Engineer: The target is a Knr4/Smi1-like domain-containing protein from an unclassified Chryseobacterium.

Target sequence: MKKVIFINKGLNNEDIKAVKCVDDKYMLLSYFVGQFRFLDDIQEVIDDLENVKNGLQTWGDIIYPLGNNWDIGYGNGSLDVENNVAYFLTGNKYNKSFKIPIQEFIDIMKDWKVFMT

Starting nanobody, numbered sequentially: QVQLVESGGGLVQAGGSLRLSCAASGFTVSNNNMHWYRQAPGKEREWVAAIVTRGGSTHYADSVKGRFTISRDNAKNTVYLQMNSLKPEDTAVYYCNVLIPSPPDPFDIYWGQGTQVTVSA

Predicted complex (target, then binder):
Amino acid sequence: MKKVIFINKGLNNEDIKAVKCVDDKYMLLSYFVGQFRFLDDIQEVIDDLENVKNGLQTWGDIIYPLGNNWDIGYGNGSLDVENNVAYFLTGNKYNKSFKIPIQEFIDIMKDWKVFMT
Amino acid sequence: QVQLVESGGGLVQAGGSLRLSCAASGFTVSNNNMHWYRQAPGKEREWVAAIVTRGGSTHYADSVKGRFTISRDNAKNTVYLQMNSLKPEDTAVYYCNVLIPSPPDPFDIYWGQGTQVTVSA
């Protein structure tokens, strides 16, 4: 079952590509994925996740330049990766924490890259 | 109340420079991807530049690369577009833009009212 879908959101006679969660519990995933709107930025995230999955970098190495935390914005939540699991951790009462396997997360990012091409 | 106010447009001769400002209120520019777009008379609105949160990476349309620089001043909650080596083709209304997460929707889109840039030959 898919956790997110990719849509064209029509606003003011313009279509803007977006990520929408299929269930509100995956809201942090949709916000994280949808913030990357340029192919090279999307690819950088993919490369980082693959390097962590393959043991070529630690998650600490990835987030150190970000102040040791990958914030999903506006206090909505954060991303943490441990033991090849991606943890989406809520920062408020309006969304929920959840986890997905890192490979599923990589696959979603790759599908987003294709949709944004 | 999200608000974007552009300023700094005007009339300039080809080869000249202008700096546009986009003053933001109701959200924090450092926490959002900020964009410049432009629309010339009789043409569709086109994307010009972006500054991405967290790494501060910048992106430009091919037509402006090397001439335009997007930047931000977090203390002033303001985004800038430095436009150098201006050409008549750069004549347009310039808009700043932000997409703000809006539960349960992915985002709401906000535009400023725009500032006119006119480049004479």

Analyst: Every structure here, and every gain, loss or tie, is computed rather than measured.

Engineer: The first round is N32Y in the binder's CDR1, where Asn32 rests against target Tyr74 and hydrogen-bonds to it. What happens?

Analyst: Computed binding holds steady. Tyr32 still meets Tyr74, but the hydrogen bond goes, as do that ring's contacts with binder Phe27 and Ile100. The starting design remains the parent sequence.

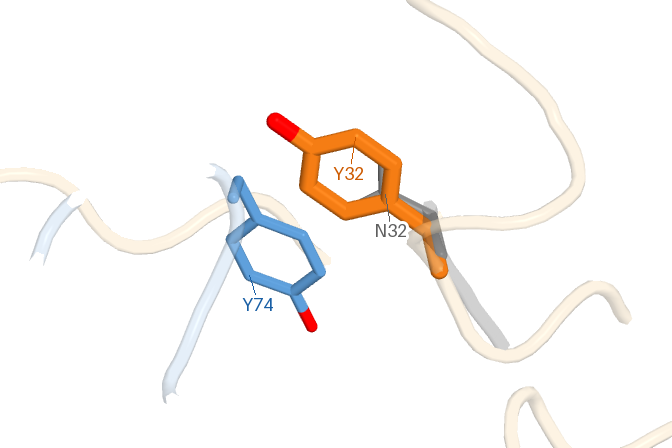
N32Y beside target Tyr74, with the old side chain gray, the new one orange and target residues blue. Throughout, dashed lines are the polar contacts of just the one model drawn; the description keeps to bonds found in a majority of the models.

Engineer: Next come H59V and P101W. In CDR2, His59 touches target Phe38 and hydrogen-bonds to Asp41; in CDR3, Pro101 contacts target Tyr31 and Tyr74.

Analyst: The pair underperforms badly in silico. No reliable binding arrangement emerges, and either mutation could be responsible.

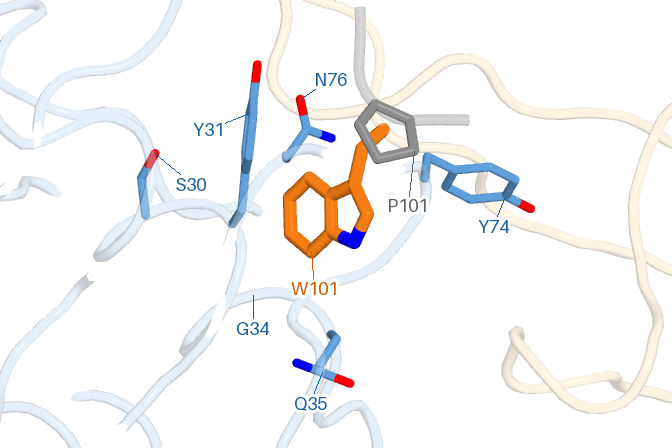
P101W near target Tyr31, Gln35 and Tyr74.

Engineer: What about H59N alone, at that same contact with target Phe38 and Asp41?

Analyst: Computed binding drops sharply, and the nanobody cannot be placed with confidence. Asparagine can donate a hydrogen bond, so histidine's ring or reach probably matters too.

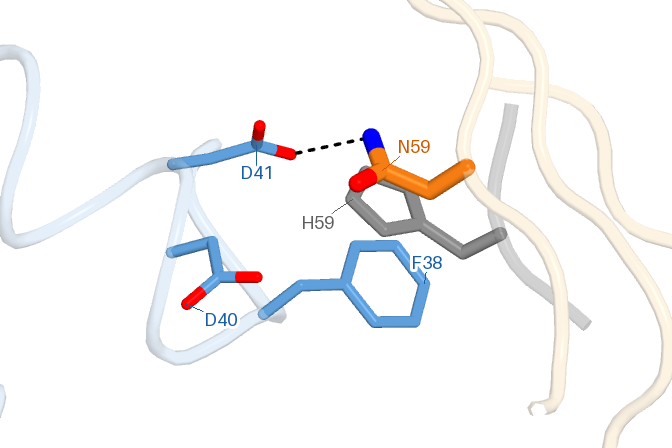
H59N near target Phe38, Asp40 and Asp41.

Engineer: Now N31S with S57K. Binder Asn31 has no consistent contact, and Ser57 only grazes target Asp41.

Analyst: Computed binding goes up, and both mutations enter the parent sequence. Lys57 forms salt bridges with target Asp40 and Asp41, while Ser31 skims target Asp71 and Tyr74. Binder Phe107 also gains a backbone hydrogen bond to target Lys9. Charge pairing is a plausible explanation, though neither mutation is tested alone.

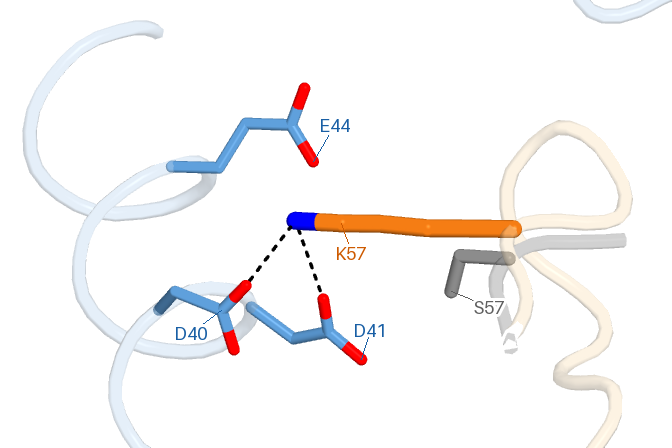
S57K near target Asp40, Asp41 and Glu44.

Engineer: And S31G with P101A? Ser31 lightly touches target Asp71 and Tyr74, and Pro101 lies against target Tyr31 and Tyr74.

Analyst: They tie with the parent sequence in silico, so it stays. Gly31 brushes target Gly73, and Ala101 keeps both tyrosine contacts, suggesting that a small side chain suffices there.

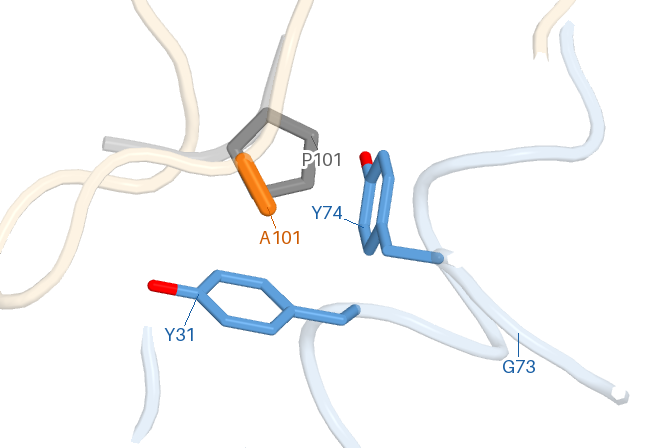
P101A near target Tyr31, Gly73 and Tyr74.

Engineer: Take N32Y with R54N. Asn32 touches target Tyr74. Arg54, in CDR2, lies along target Phe36, Leu66 and Trp70 and forms salt bridges with Glu44 and Asp48.

Analyst: Computed binding is about the same. Tyr32 stays against Tyr74, while Asn54 retains only Trp70. Arginine's salt bridges seem dispensable here, perhaps because exposed charges are nearly as comfortable in water.

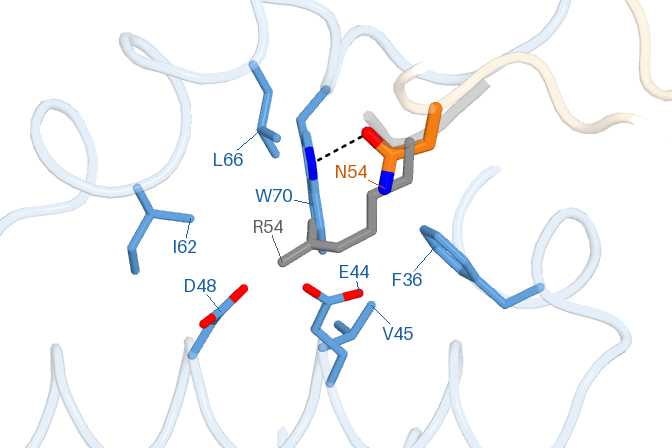
R54N near target Glu44, Asp48, Leu66 and Trp70.

Engineer: How does P101Y fare, replacing the proline that meets target Tyr31 and Tyr74?

Analyst: It underperforms in silico. Tyr101 keeps Tyr31 but loses Tyr74. Since alanine is tolerated, the likely problem is bulk.

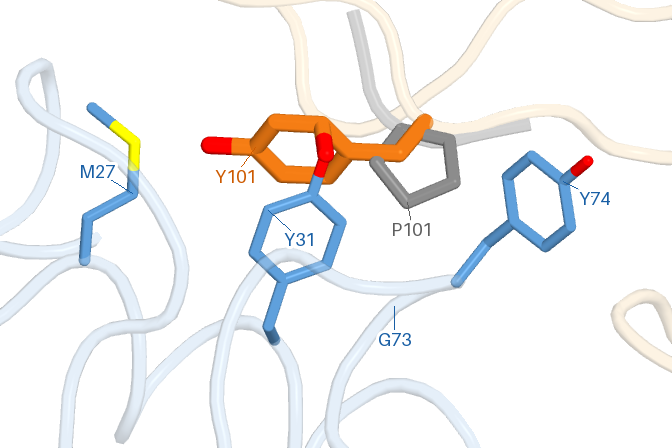
P101Y near target Met27, Tyr31 and Tyr74.

Engineer: Then L99P and P106L, both in CDR3. Leu99 contacts target Arg37, and Pro106 contacts target Ala18.

Analyst: Computed binding goes down steeply. Pro99 makes no lasting contact, and Leu106 just reaches target Lys9. Binder Phe107 comes away from target Lys9 and Ile16, and Pro101 from Tyr74, although binder Gly26 gains a backbone hydrogen bond to Tyr74. Adding one proline and removing another may reshape the loop, but their effects cannot be separated.

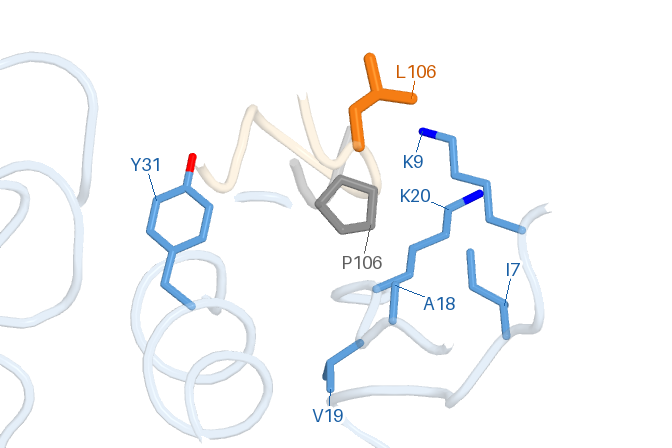
P106L near target Lys9, Ala18 and Lys20.

Engineer: What of R54F with S102D? Arg54 pairs with target Glu44 and Asp48 and touches Phe36, Leu66 and Trp70; Ser102 grazes target Tyr31.

Analyst: There is no clear change in silico. Phe54 settles against target Phe36, Val45 and Trp70, Asp102 finds no steady partner, and binder Lys57 loses its salt bridge to Asp40. Nonpolar contact may offset the missing charge pairs.

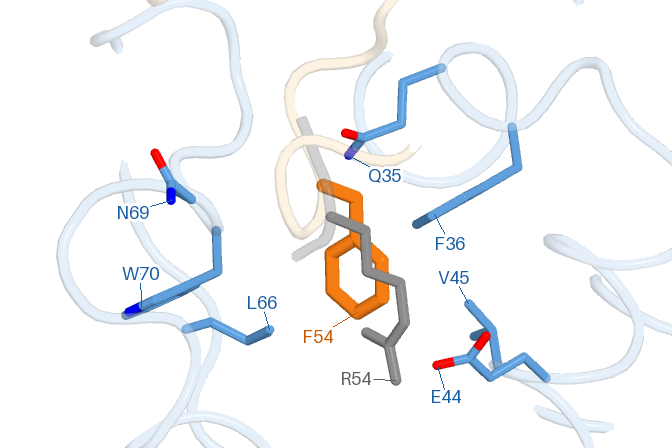
R54F near target Phe36, Val45 and Trp70.

Engineer: Next, P103H and F107Y. Pro103 sits against target Met27 and Tyr31. Phe107 covers target Lys9, Ile16 and Ala18, with its backbone hydrogen-bonded to Lys9.

Analyst: Computed binding stays level. His103 keeps Met27 and hydrogen-bonds to target Asp24. Tyr107 keeps Ile16 and Ala18 and hydrogen-bonds to target Arg37 and the Gly34 backbone. Binder Asp105 gains a salt bridge to Lys9, but Leu99 leaves Arg37. The new polar contacts may merely balance what is lost.

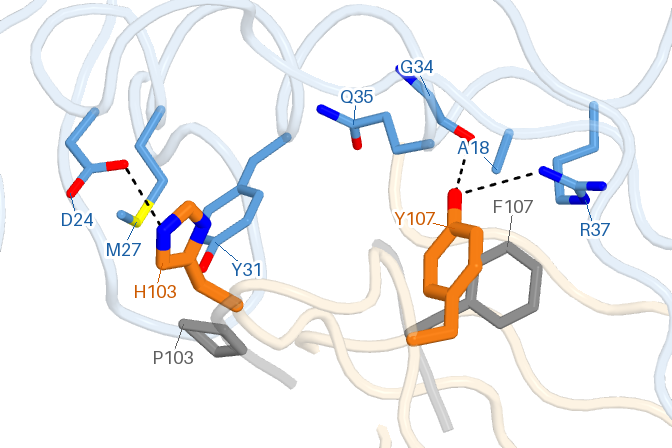
P103H and F107Y near target Asp24, Met27, Gly34 and Arg37.

Engineer: And S102D by itself, where serine only skims target Tyr31?

Analyst: It matches the parent sequence in silico. Asp102 is just as peripheral, so its charge probably has little to act on.

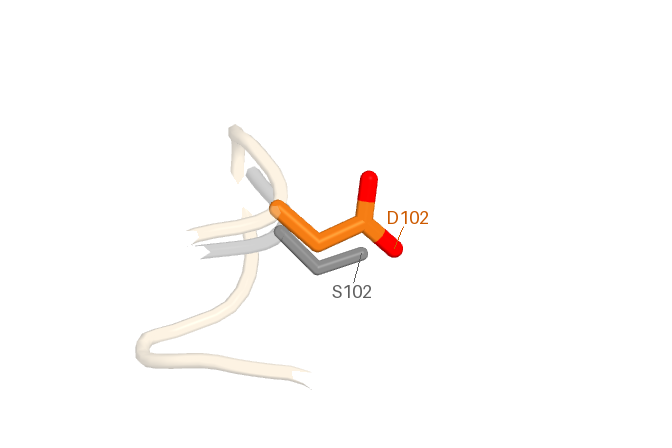
S102D, with no target residue close enough to be drawn.

Engineer: What does F107K do to the site where phenylalanine meets target Lys9, Ile16 and Ala18?

Analyst: Computed binding falls a long way. Lys107 holds no stable contact and the nanobody shifts, moving Pro103 from target Met27 and Tyr31 to Tyr94, and Pro101 off Tyr74. A positive charge probably suits neither the nonpolar patch nor nearby target Lys9 and Arg37.

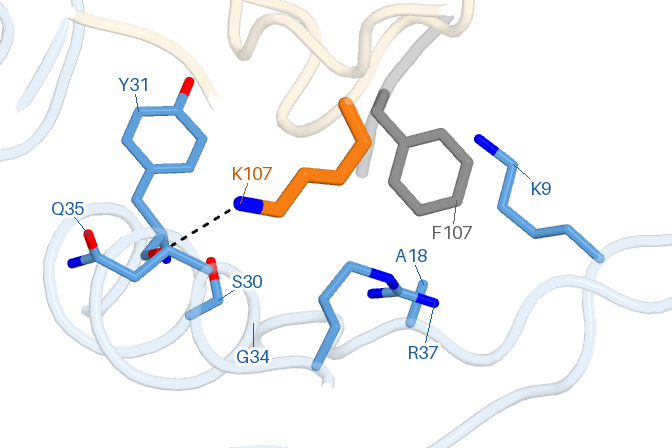
F107K near target Lys9, Ala18 and Arg37.

Engineer: Now G55P in CDR2, where glycine makes only glancing contact with target Leu66.

Analyst: This outperforms the parent sequence in silico and is carried forward. Pro55 fits against Leu66, while binder Arg54 leaves Leu66 and Phe36, and Phe107 loses its backbone hydrogen bond to target Lys9. Proline likely helps by adding nonpolar surface, and may also stiffen the loop.

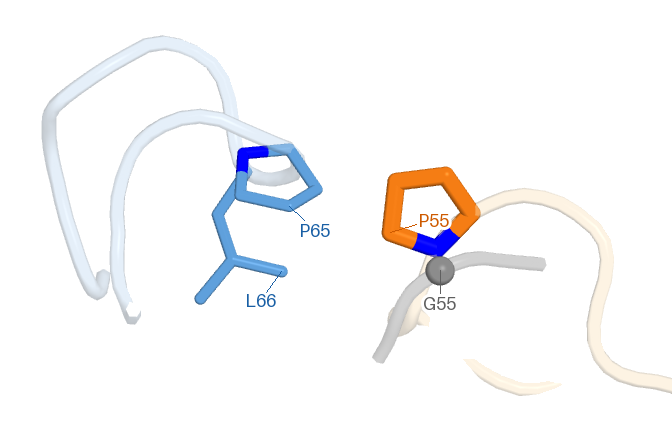
G55P beside target Pro65 and Leu66.

Engineer: How about H59G, removing the side chain that touches target Phe38 and bonds to Asp41?

Analyst: It underperforms by a wide margin in silico, with no trustworthy placement. As with asparagine, this suggests that histidine's combination of ring and hydrogen bond anchors the interface.

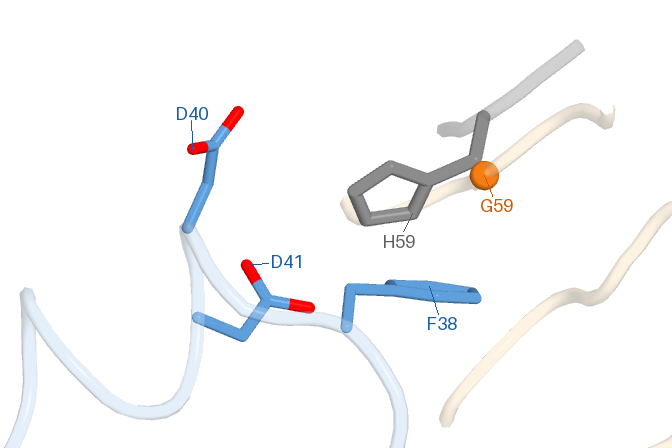
H59G near target Phe38, Asp40 and Asp41.

Engineer: And F107Y alone, with Phe107 resting on target Lys9, Ile16 and Ala18?

Analyst: Computed binding goes down. Tyr107 keeps Ala18 and hydrogen-bonds to the target's Gly34 backbone and, through its own backbone, to Lys9. However, it loses Ile16, and binder Leu99 again leaves Arg37. The hydroxyl may pull the ring off its nonpolar seat. The earlier tie could reflect compensation by P103H, though the parent sequence also differed.

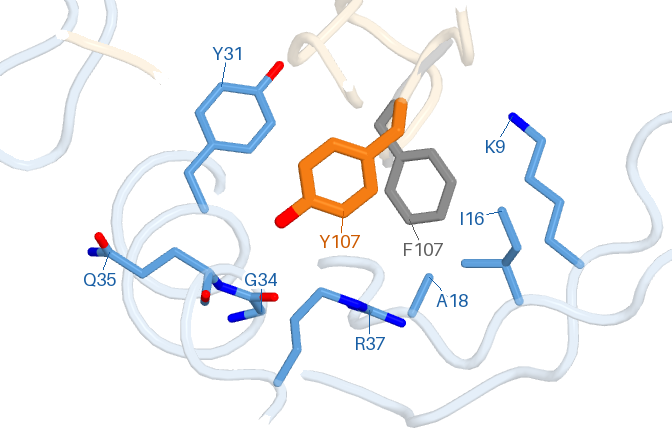
F107Y near target Lys9, Ile16, Ala18 and Gly34.

Engineer: Consider R54L with K57F. Arg54 forms salt bridges with target Glu44 and Asp48, and Lys57 now does so with Asp40, Asp41 and Glu44.

Analyst: Together they underperform heavily in silico. Leu54 touches target Leu66 and Trp70, and Phe57 lies against Glu44, leaving the acidic patch without either positive partner. Earlier replacements of Arg54 are tolerated, so the cause may be losing Lys57 or losing both charges at once.

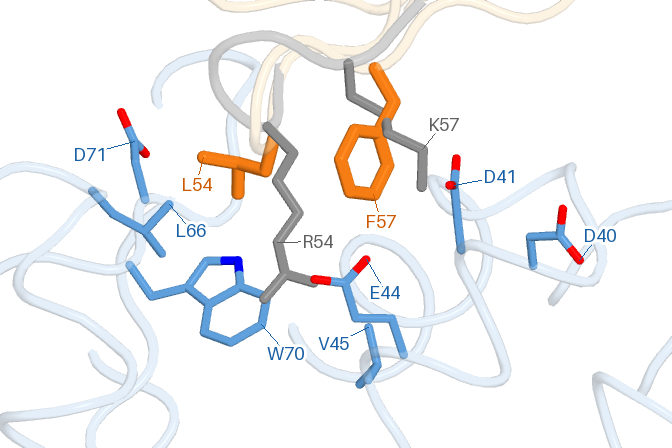
R54L and K57F near target Asp40, Asp41, Glu44, Leu66 and Trp70.

Engineer: What about S31G alone? Ser31 just brushes target Tyr74.

Analyst: Computed binding is essentially unchanged. Gly31 grazes target Gly73 instead, so this position appears to contribute little.

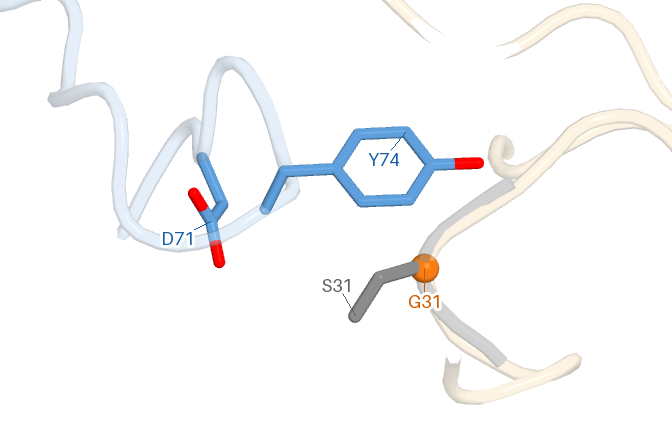
S31G near target Asp71 and Tyr74.

Engineer: Which design comes out best?

Analyst: The one carrying N31S, G55P and S57K. It far outperforms the start in silico, with moderate confidence in its predicted interface.

Final sequence: QVQLVESGGGLVQAGGSLRLSCAASGFTVSSNNMHWYRQAPGKEREWVAAIVTRPGKTHYADSVKGRFTISRDNAKNTVYLQMNSLKPEDTAVYYCNVLIPSPPDPFDIYWGQGTQVTVSA

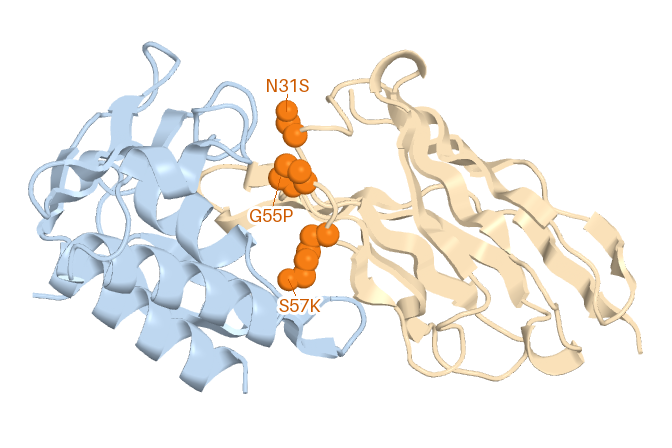
The final complex, with the target pale blue, the binder pale orange and side chains that differ from the start as orange spheres.

Engineer: So what does this target want from a binder?

Analyst: In CDR2, the predictions favor histidine at 59, bonded to target Asp41 and surrounding Phe38 together with binder His35, Trp47, Ala50 and Val52. They also favor lysine at 57, facing target Asp40, Asp41 and Glu44, and proline at 55 against Leu66. In CDR3, they favor phenylalanine at 107 over target Lys9, Ile16 and Ala18, and a small residue at 101 beside target Tyr31.

Binder positions 31, 32 and 102 tolerate the mutations tried, as does 54 while Lys57 remains. The predictions argue against replacing His59, removing both positive charges from 54 and 57, adding bulk at 101, putting lysine or tyrosine alone at 107, or combining L99P with P106L.